# Designing a minibinder for NEDD8

The starting design is a helical minibinder of 80 residues, set against the ubiquitin-like protein NEDD8.

Target sequence: MLIKVKTLTGKEIEIDIEPTDKVERIKERVEEKEGIPPQQQRLIYSGKQMNDEKTAADYKIQGGSVLHLVLALRGGSTPHSCSIHLSSLS

Starting binder: PEEEISEEEFREAIRILKGFREFLRDFLEAGNSPEDLREIFEKEEIEYYIRIFEIVKERTDDEEEKKIAEYLIRILRRLL

Predicted complex (target, then binder):
């Protein structure tokens, strides 16, 4: 089934998943498309942060569902979590 | 007092403004309160987004974007 992942930068990503797919697997699909390590990803659905060990079915995700992706600023080696470099924040 | 960001970065800041507004709308419609944003974002991340939205508020000529920025800044500042 196709779902949408919206980033806070306004980007929309379409991902093909199965209801039995774990959230961890969904993060791997995002990594394939965006290059963001799963440990830096926070997936939010219905206003709740999703648990890696649960499945899409556990959250009742369906075709056309929208997930929000929030990136950790400090959670890894990728500088892209800060797409805008601010001189007043290091 | 202006941040030194490129025109491309400013356009990205506007995209972030709109993306955050959409996220917040869905977040609140799901029954969450603004305080629950602390479960999603670290303090440093909240400060980062406030700075971005302040830049948009100061530099944009679009009244709608100014209103969105003012709203989001107000919400986020209460979390610090």
């Amino acid at each position: 089934m196709l779902i949408k992942v919206k980033t806070l930068t306004g980007k929309e990503i379409e991902i093909d998943i199965e209801p039995t797919d774990k959230v961890e697997r969904i993060k791997e699909r995002v990594e394939e498309k965006e290059g963001i390590p799963p440990q830096q990803q926070r997936l939010i659905y219905s206003g709740k942060q999703m648990n890696d060990e649960k499945t899409a079915a556990d959250y009742k995700i369906q075709g056309g569902s929208v997930l929000h992706l929030v990136l950790a600023l400090r959670g890894g080696s990728t500088p892209h979590s800060c797409s805008i470099h601010l001189s007043s924040l290091s | 007092p202006e941040e030194e960001i490129s025109e491309e970065e400013f356009r990205e800041a506007i995209r972030i403004l709109k993306g955050f507004r959409e996220f917040l709308r869905d977040f609140l419609e799901a029954g969450n309160s603004p305080e629950d944003l602390r479960e999603i974002f670290e303090k440093e991340e909240i400060e980062y987004y406030i700075r971005i939205f302040e830049i948009v508020k100061e530099r944009t000529d679009d009244e709608e974007e100014k209103k969105i920025a003012e709203y989001l800044i107000r919400i986020l500042r209460r979390l610090l």

The binder's first helix lies across the target's Leu8, Thr9, Ile44 and His68. Its third helix meets the target's Arg42, Leu73, Arg74 and C-terminal stretch around Ile84 and Leu86. All structures and binding effects here are a model's estimates, not measurements.

Every swap is made in the binder, on the best design so far, called the baseline.

## Design 1

What does swapping glutamate 12 to isoleucine do?

Prediction: Binding is essentially unchanged. The side chain leaves the target's Thr9 and Ile84 for Leu86 and Ser87, while binder Tyr48 loses a hydrogen bond and Glu42 a salt bridge. Gains and losses may cancel, and the baseline stays.

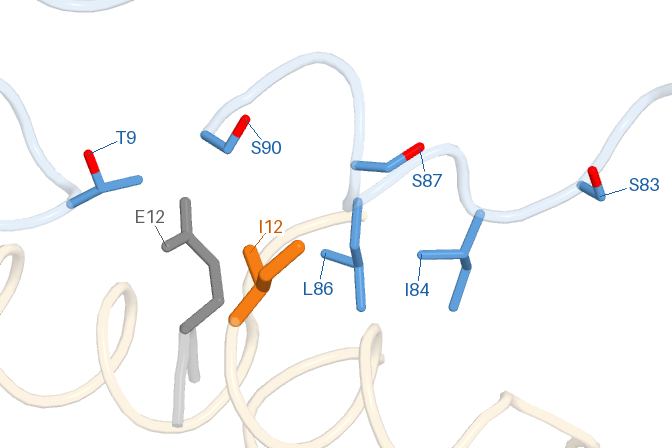
Glutamate 12 to isoleucine near Thr9, Ile84 and Leu86, with the old side chain gray, the new one orange and target residues blue. Only one of the repeated predictions is pictured each time, with dashes for its possible hydrogen bonds; the text follows the consensus of the predictions, so the two can differ.

## Design 2

How does glycine 19 to serine fare?

Prediction: Binding stays about the same. Glycine only grazes the target's Leu8, whereas serine rests on it and hydrogen-bonds to the Gly10 backbone. Contacts lost elsewhere may offset this, and the swap is not kept.

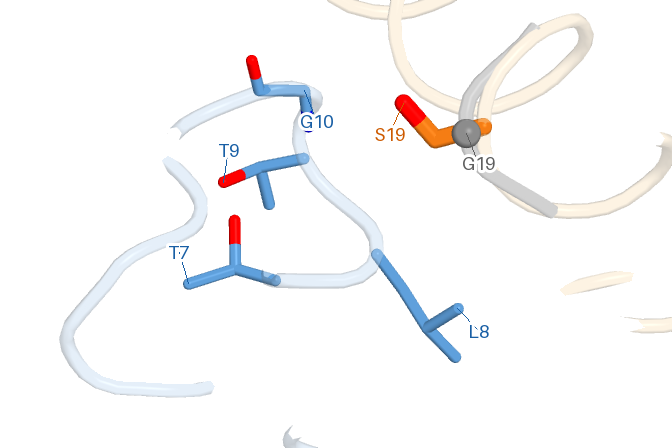
Glycine 19 to serine beside target Leu8 and Gly10.

## Design 3

What about isoleucine 5 to leucine with glutamate 44 to tyrosine?

Prediction: Binding is improved, and this becomes the baseline. Leu5 settles against the target's Ile84, which isoleucine only brushed. Tyr44, in the third helix, trades a salt bridge with target Arg74 for packing against Leu73 and Arg74 and a hydrogen bond to the Arg74 backbone. Either swap could help by burying more nonpolar surface.

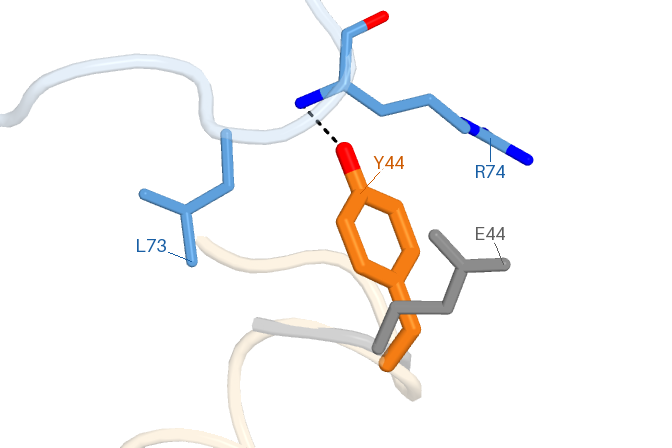
Glutamate 44 to tyrosine beside target Leu73 and Arg74.

## Design 4

What follows from glutamate 22 to methionine, phenylalanine 27 to glutamine and arginine 51 to valine?

Prediction: This is expected to be a much weaker binder, and is dropped. The old residues supply a salt bridge to the target's Lys6 and packing against Gly47 and Leu86. The new design cannot be placed reliably, so the cause is unclear.

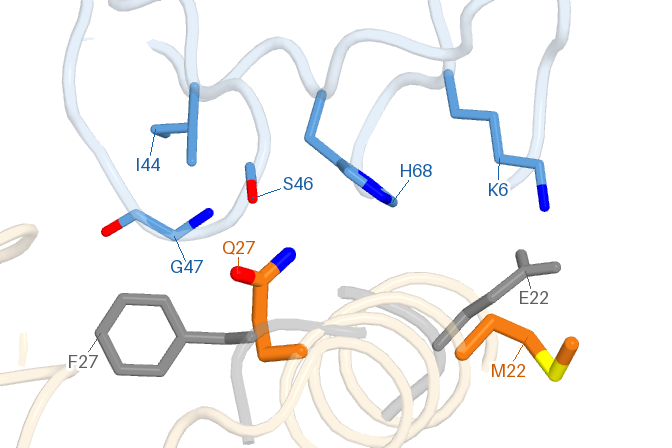
Phenylalanine 27 to glutamine and glutamate 22 to methionine near target Lys6 and Gly47.

## Design 5

What happens with tyrosine 48 to phenylalanine?

Prediction: Binding is reduced, so tyrosine stays. The ring still meets the target's Leu73 and Leu86 and adds Leu89, but the hydrogen bond to the Ile84 backbone goes. Binder Glu3, Leu5 and Arg51 also lose contacts nearby, suggesting that the hydroxyl helps position the target's tail in this baseline.

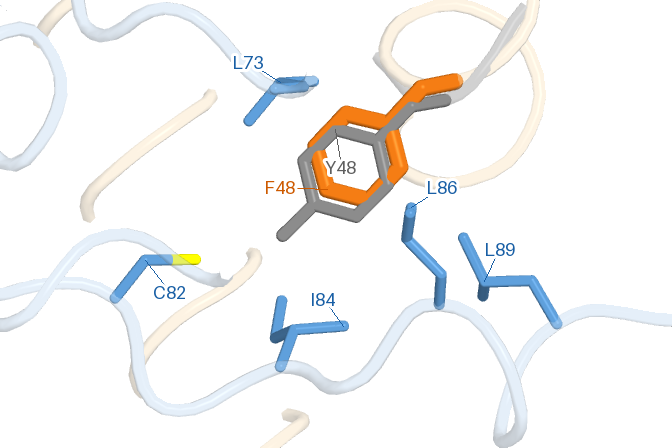
Tyrosine 48 to phenylalanine among target Leu73, Ile84, Leu86 and Leu89.

## Design 6

Does lysine 67 to arginine matter?

Prediction: Binding is effectively unchanged, as is the baseline. This fourth-helix position keeps its positive charge, and neither residue makes lasting contact with the target.

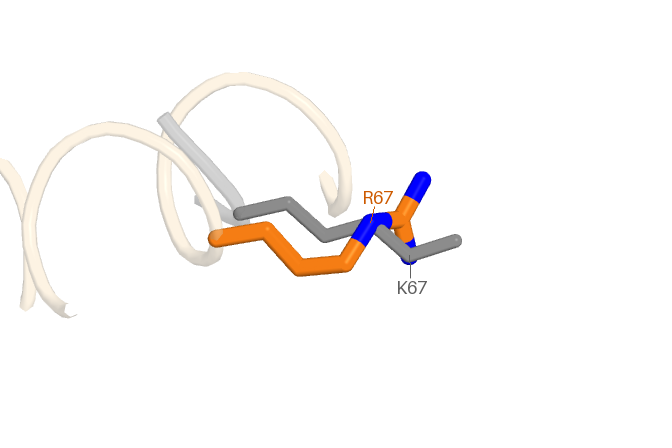
Lysine 67 to arginine, with no target residue close enough to draw.

## Design 7

How does isoleucine 40 to leucine compare?

Prediction: The swap weakens binding and is set aside. Leucine, in the second helix, retains the backbone hydrogen bond to the target's Arg42 and the contact with Ile44, and adds Gln49. However, binder Phe41 loses target Leu8 and binder Tyr44 loses its hydrogen bond, so the different branching may unsettle nearby contacts.

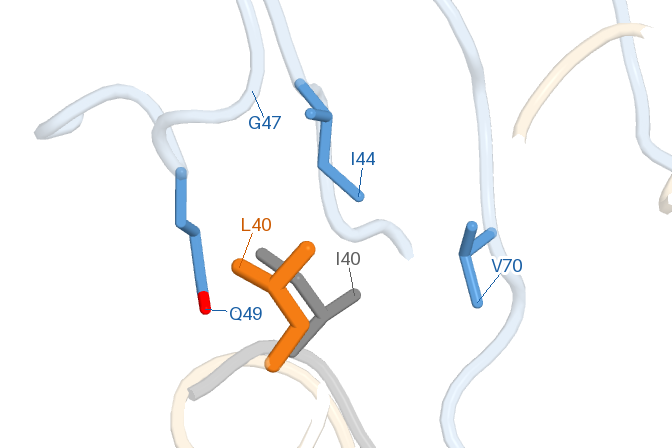
Isoleucine 40 to leucine near target Ile44 and Gln49.

## Design 8

What comes of glutamate 2 to leucine with isoleucine 16 to leucine?

Prediction: The pair strengthens binding and is carried forward. Position 2 has no stable target contact either way. Leu16 keeps the target's Thr9 and also reaches Leu8. That hydrophobic contact is a plausible reason, though neither swap is tested alone.

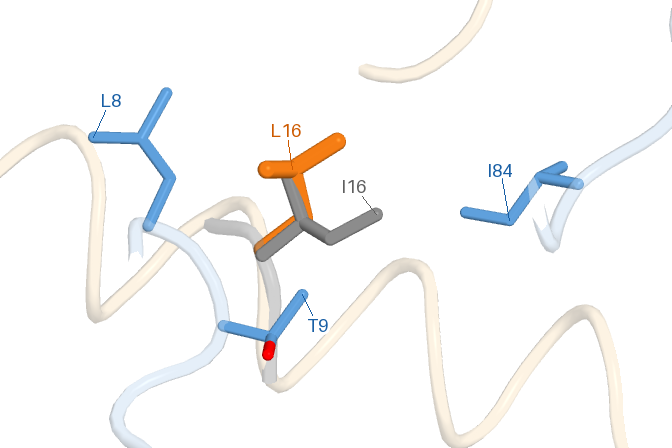
Isoleucine 16 to leucine beside target Leu8 and Thr9.

## Design 9

What about glycine 19 to valine, phenylalanine 23 to asparagine and alanine 30 to tryptophan?

Prediction: Binding is sharply reduced, and the baseline stands. No dependable binding arrangement emerges. Phe23 normally covers the target's Leu8, Ile44 and His68, a patch that polar asparagine probably suits poorly. Added bulk at 19 and 30, facing target Leu8 and Ser46, could also interfere.

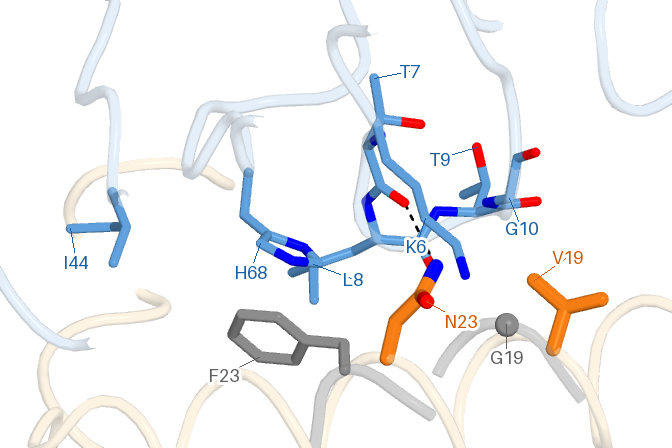
Phenylalanine 23 to asparagine and glycine 19 to valine near target Leu8, Ile44 and His68.

## Design 10

How does tyrosine 48 to phenylalanine fare alongside isoleucine 52 to leucine?

Prediction: A weaker binder is expected, and neither swap is kept. Phe48 holds only the target's Leu73, losing Cys82, Leu86, Leu89 and the Ile84 hydrogen bond. Leu52 keeps target Leu86 but loses Ile84. Together they seem to loosen the hold on the tail.

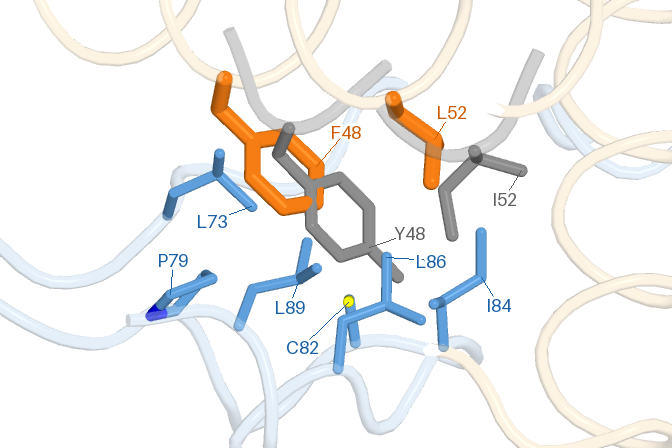
Tyrosine 48 to phenylalanine and isoleucine 52 to leucine near target Leu73, Ile84 and Leu86.

## Design 11

What does proline 1 to aspartate do?

Prediction: Binding is about the same, so the baseline remains. Neither residue at the chain's tip engages the target consistently.

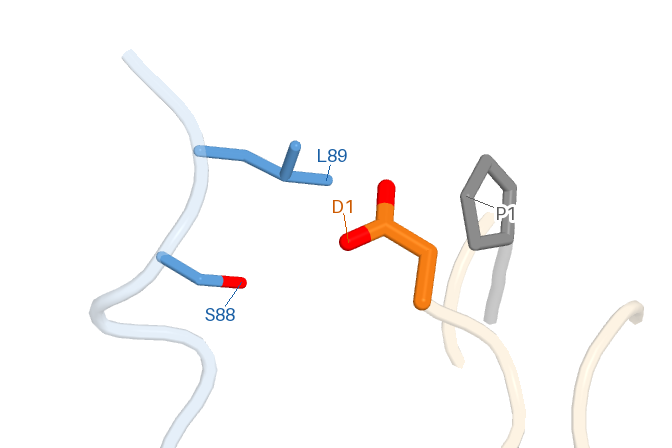
Proline 1 to aspartate, with target Ser88 and Leu89.

## Design 12

What if tyrosine 44 to arginine accompanies tyrosine 48 to phenylalanine?

Prediction: Binding is greatly reduced, and both are discarded. Arg44 only skims the target's Leu73 and loses tyrosine's contacts with Arg74, whose like charge may repel it. Phe48 keeps the target's three leucines but loses Cys82 and the Ile84 hydrogen bond.

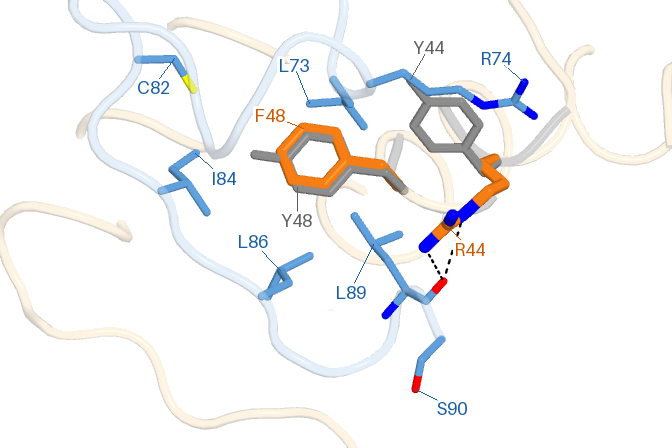
Tyrosine 48 to phenylalanine and tyrosine 44 to arginine near target Leu73, Arg74 and Leu86.

## Design 13

What is the effect of phenylalanine 41 to tyrosine, isoleucine 52 to valine and isoleucine 55 to arginine?

Prediction: These swaps weaken binding markedly and are not kept. Val52 preserves its contacts, and Arg55 reaches the target's Leu89. Tyr41, in a loop, holds target Val70 but loses Leu8, as binder Phe20 also does. A hydroxyl may fit this nonpolar site badly, though it is not tested alone.

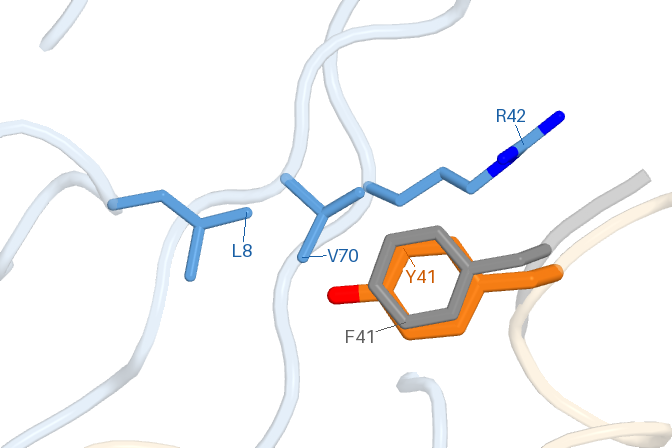
Phenylalanine 41 to tyrosine near target Leu8 and Val70.

## Design 14

What about leucine 16 to glutamine, phenylalanine 27 to leucine and glutamate 45 to lysine?

Prediction: This is expected to be a far weaker binder, so the baseline holds. Its placement is too uncertain to show new contacts. Lysine reverses the charge that pairs with the target's Arg42, glutamine makes a Leu8 contact polar, and leucine replaces the ring on Gly47. Any of these could contribute.

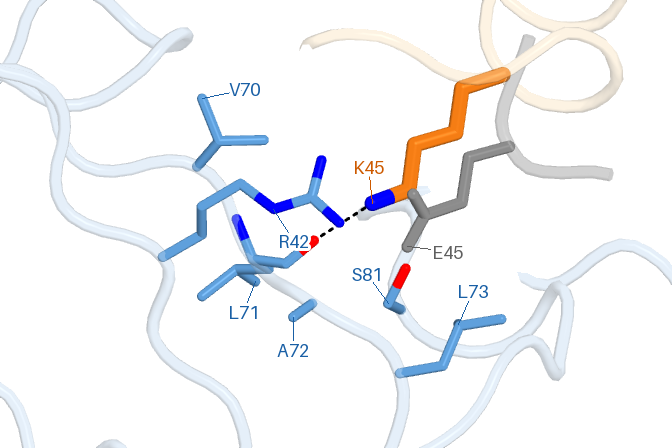
Glutamate 45 to lysine near target Arg42 and Leu73.

## Design 15

How do glycine 19 to aspartate, aspartate 26 to asparagine and asparagine 32 to proline fare?

Prediction: Binding is much reduced, and all three are dropped. Asp19 contacts the target's Leu8 and Gly10 as serine did, but puts a charge beside a hydrophobic residue. Asn26 keeps its hydrogen bond to target His68 but loses the packing. Pro32 forfeits hydrogen bonds to target Gly47 and Lys48. These costs may add up.

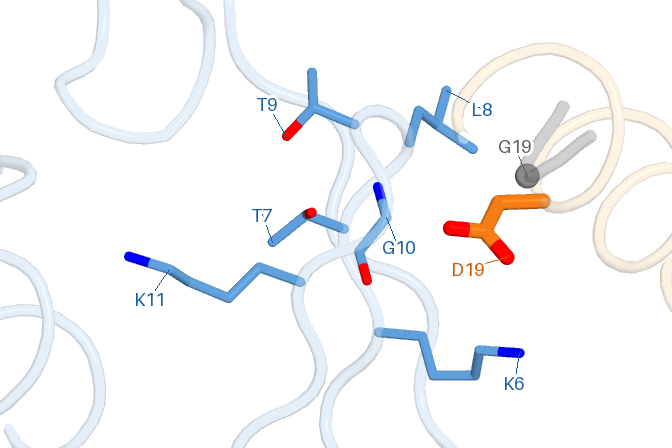
Glycine 19 to aspartate beside target Leu8 and Gly10.

## Design 16

What follows from phenylalanine 27 to methionine, isoleucine 40 to methionine and phenylalanine 41 to serine?

Prediction: The combination weakens binding greatly and is left behind. Both methionines preserve the earlier contacts, but small, polar Ser41 loses the target's Leu8 and Val70. The missing ring is the likeliest cause, though not an isolated one.

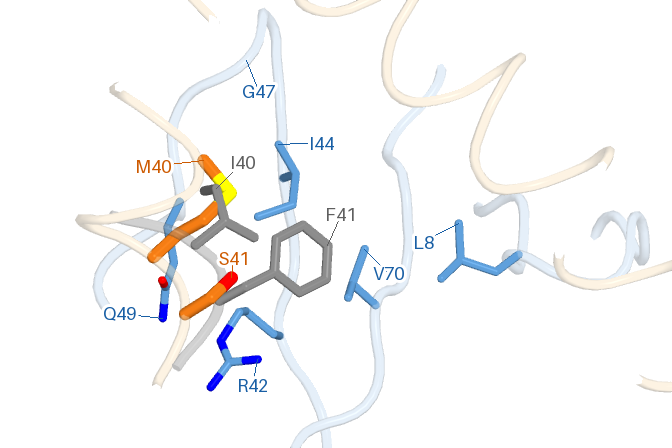
Isoleucine 40 to methionine and phenylalanine 41 to serine near target Leu8, Ile44 and Val70.

## Design 17

What happens with lysine 18 to arginine, phenylalanine 27 to valine and tyrosine 48 to phenylalanine?

Prediction: Binding is improved, giving a new baseline. Position 18 stays out of contact, and Val27 still rests on the target's Gly47. Phe48 keeps target Leu73, Cys82 and Leu89 but loses Leu86 and the Ile84 hydrogen bond. Binder Asn32 and Tyr44 gain hydrogen bonds to the backbone of target Ser46 and Leu73. Since Phe48 alone was unfavorable earlier, the gain may come from its companions or their combination.

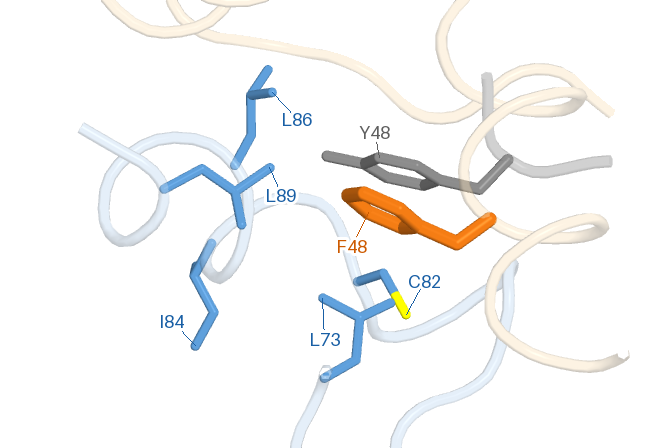
Tyrosine 48 to phenylalanine among target Leu73, Cys82 and Leu89.

## Design 18

How does arginine 15 to tyrosine compare?

Prediction: Binding is reduced, and arginine stays. Both residues lie against the target's Thr9, and binder Glu12 even gains target Ile84, so the contacts do not explain the decline.

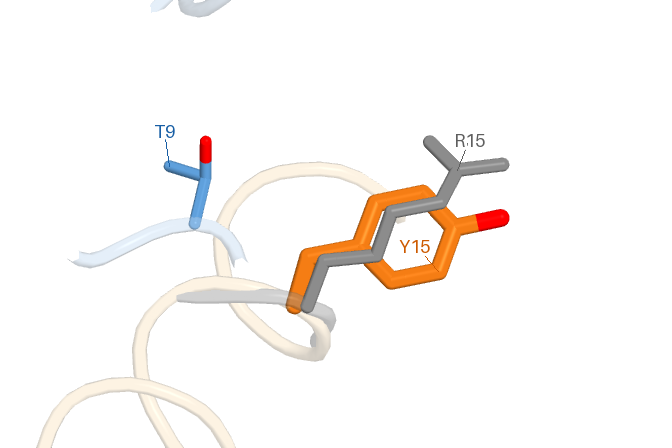
Arginine 15 to tyrosine beside target Thr9.

## Design 19

What does glutamate 12 to valine do?

Prediction: This is expected to be a stronger binder, and it becomes the baseline. Valine keeps the target's Leu86 and adds Ser90. A compact, nonpolar group may suit this spot, although isoleucine's neutral result on the starting design suggests that size or surroundings also matter.

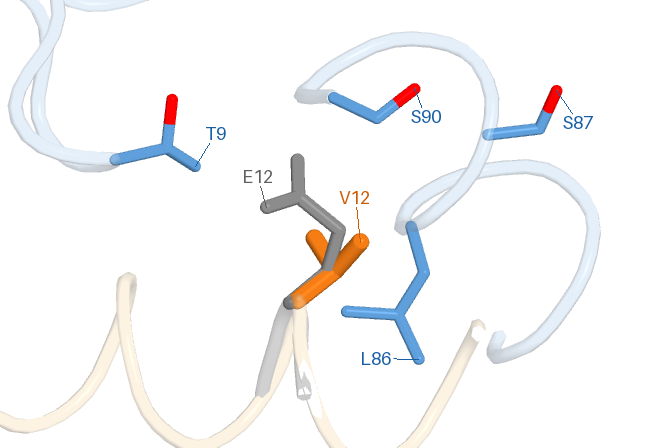
Glutamate 12 to valine near target Leu86 and Ser90.

## What NEDD8 wants from a binder

Design 19 is the best overall, with a confidently modelled interface and predicted binding far better than at the start. It carries the new residues Leu2, Leu5, Val12, Leu16, Arg18, Val27, Tyr44 and Phe48.

Final binder: PLEELSEEEFRVAIRLLRGFREFLRDVLEAGNSPEDLREIFEKYEIEFYIRIFEIVKERTDDEEEKKIAEYLIRILRRLL

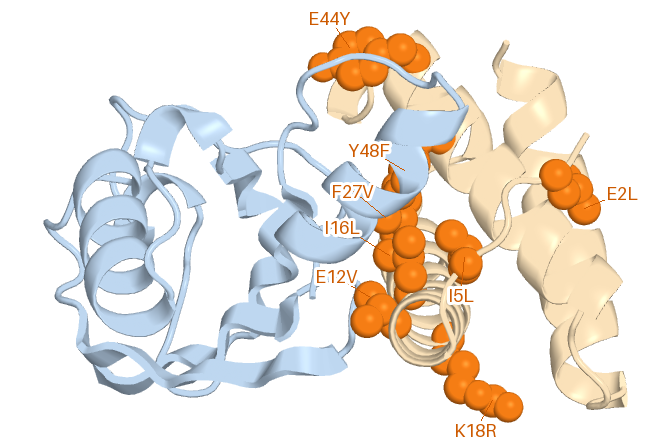
The final complex, with the target pale blue, the binder pale orange and changed side chains as orange spheres.

The predictions favor hydrophobic cover for the target's Leu8, Ile44 and Val70, supplied by binder Leu16, Phe20, Phe23, Phe41 and Ile40, where isoleucine outperforms leucine. Along the target's tail, they favor aromatic rings at binder positions 44 and 48 against Leu73, with nonpolar Leu5, Val12 and Ile52 around Leu86. The choice between tyrosine and phenylalanine at 48 appears to depend on the other residues.

Polar partners complete the modelled interface: binder Glu45 with target Arg42, Asp26 with His68, and Asn32 with Ser46 and Lys48.

The predictions argue against tyrosine at binder position 15. More tentatively, since these swaps come in groups, they disfavor polar residues at 16, 23 or 41, proline at 32, and positive charge at 44 or 45, facing the target's arginines.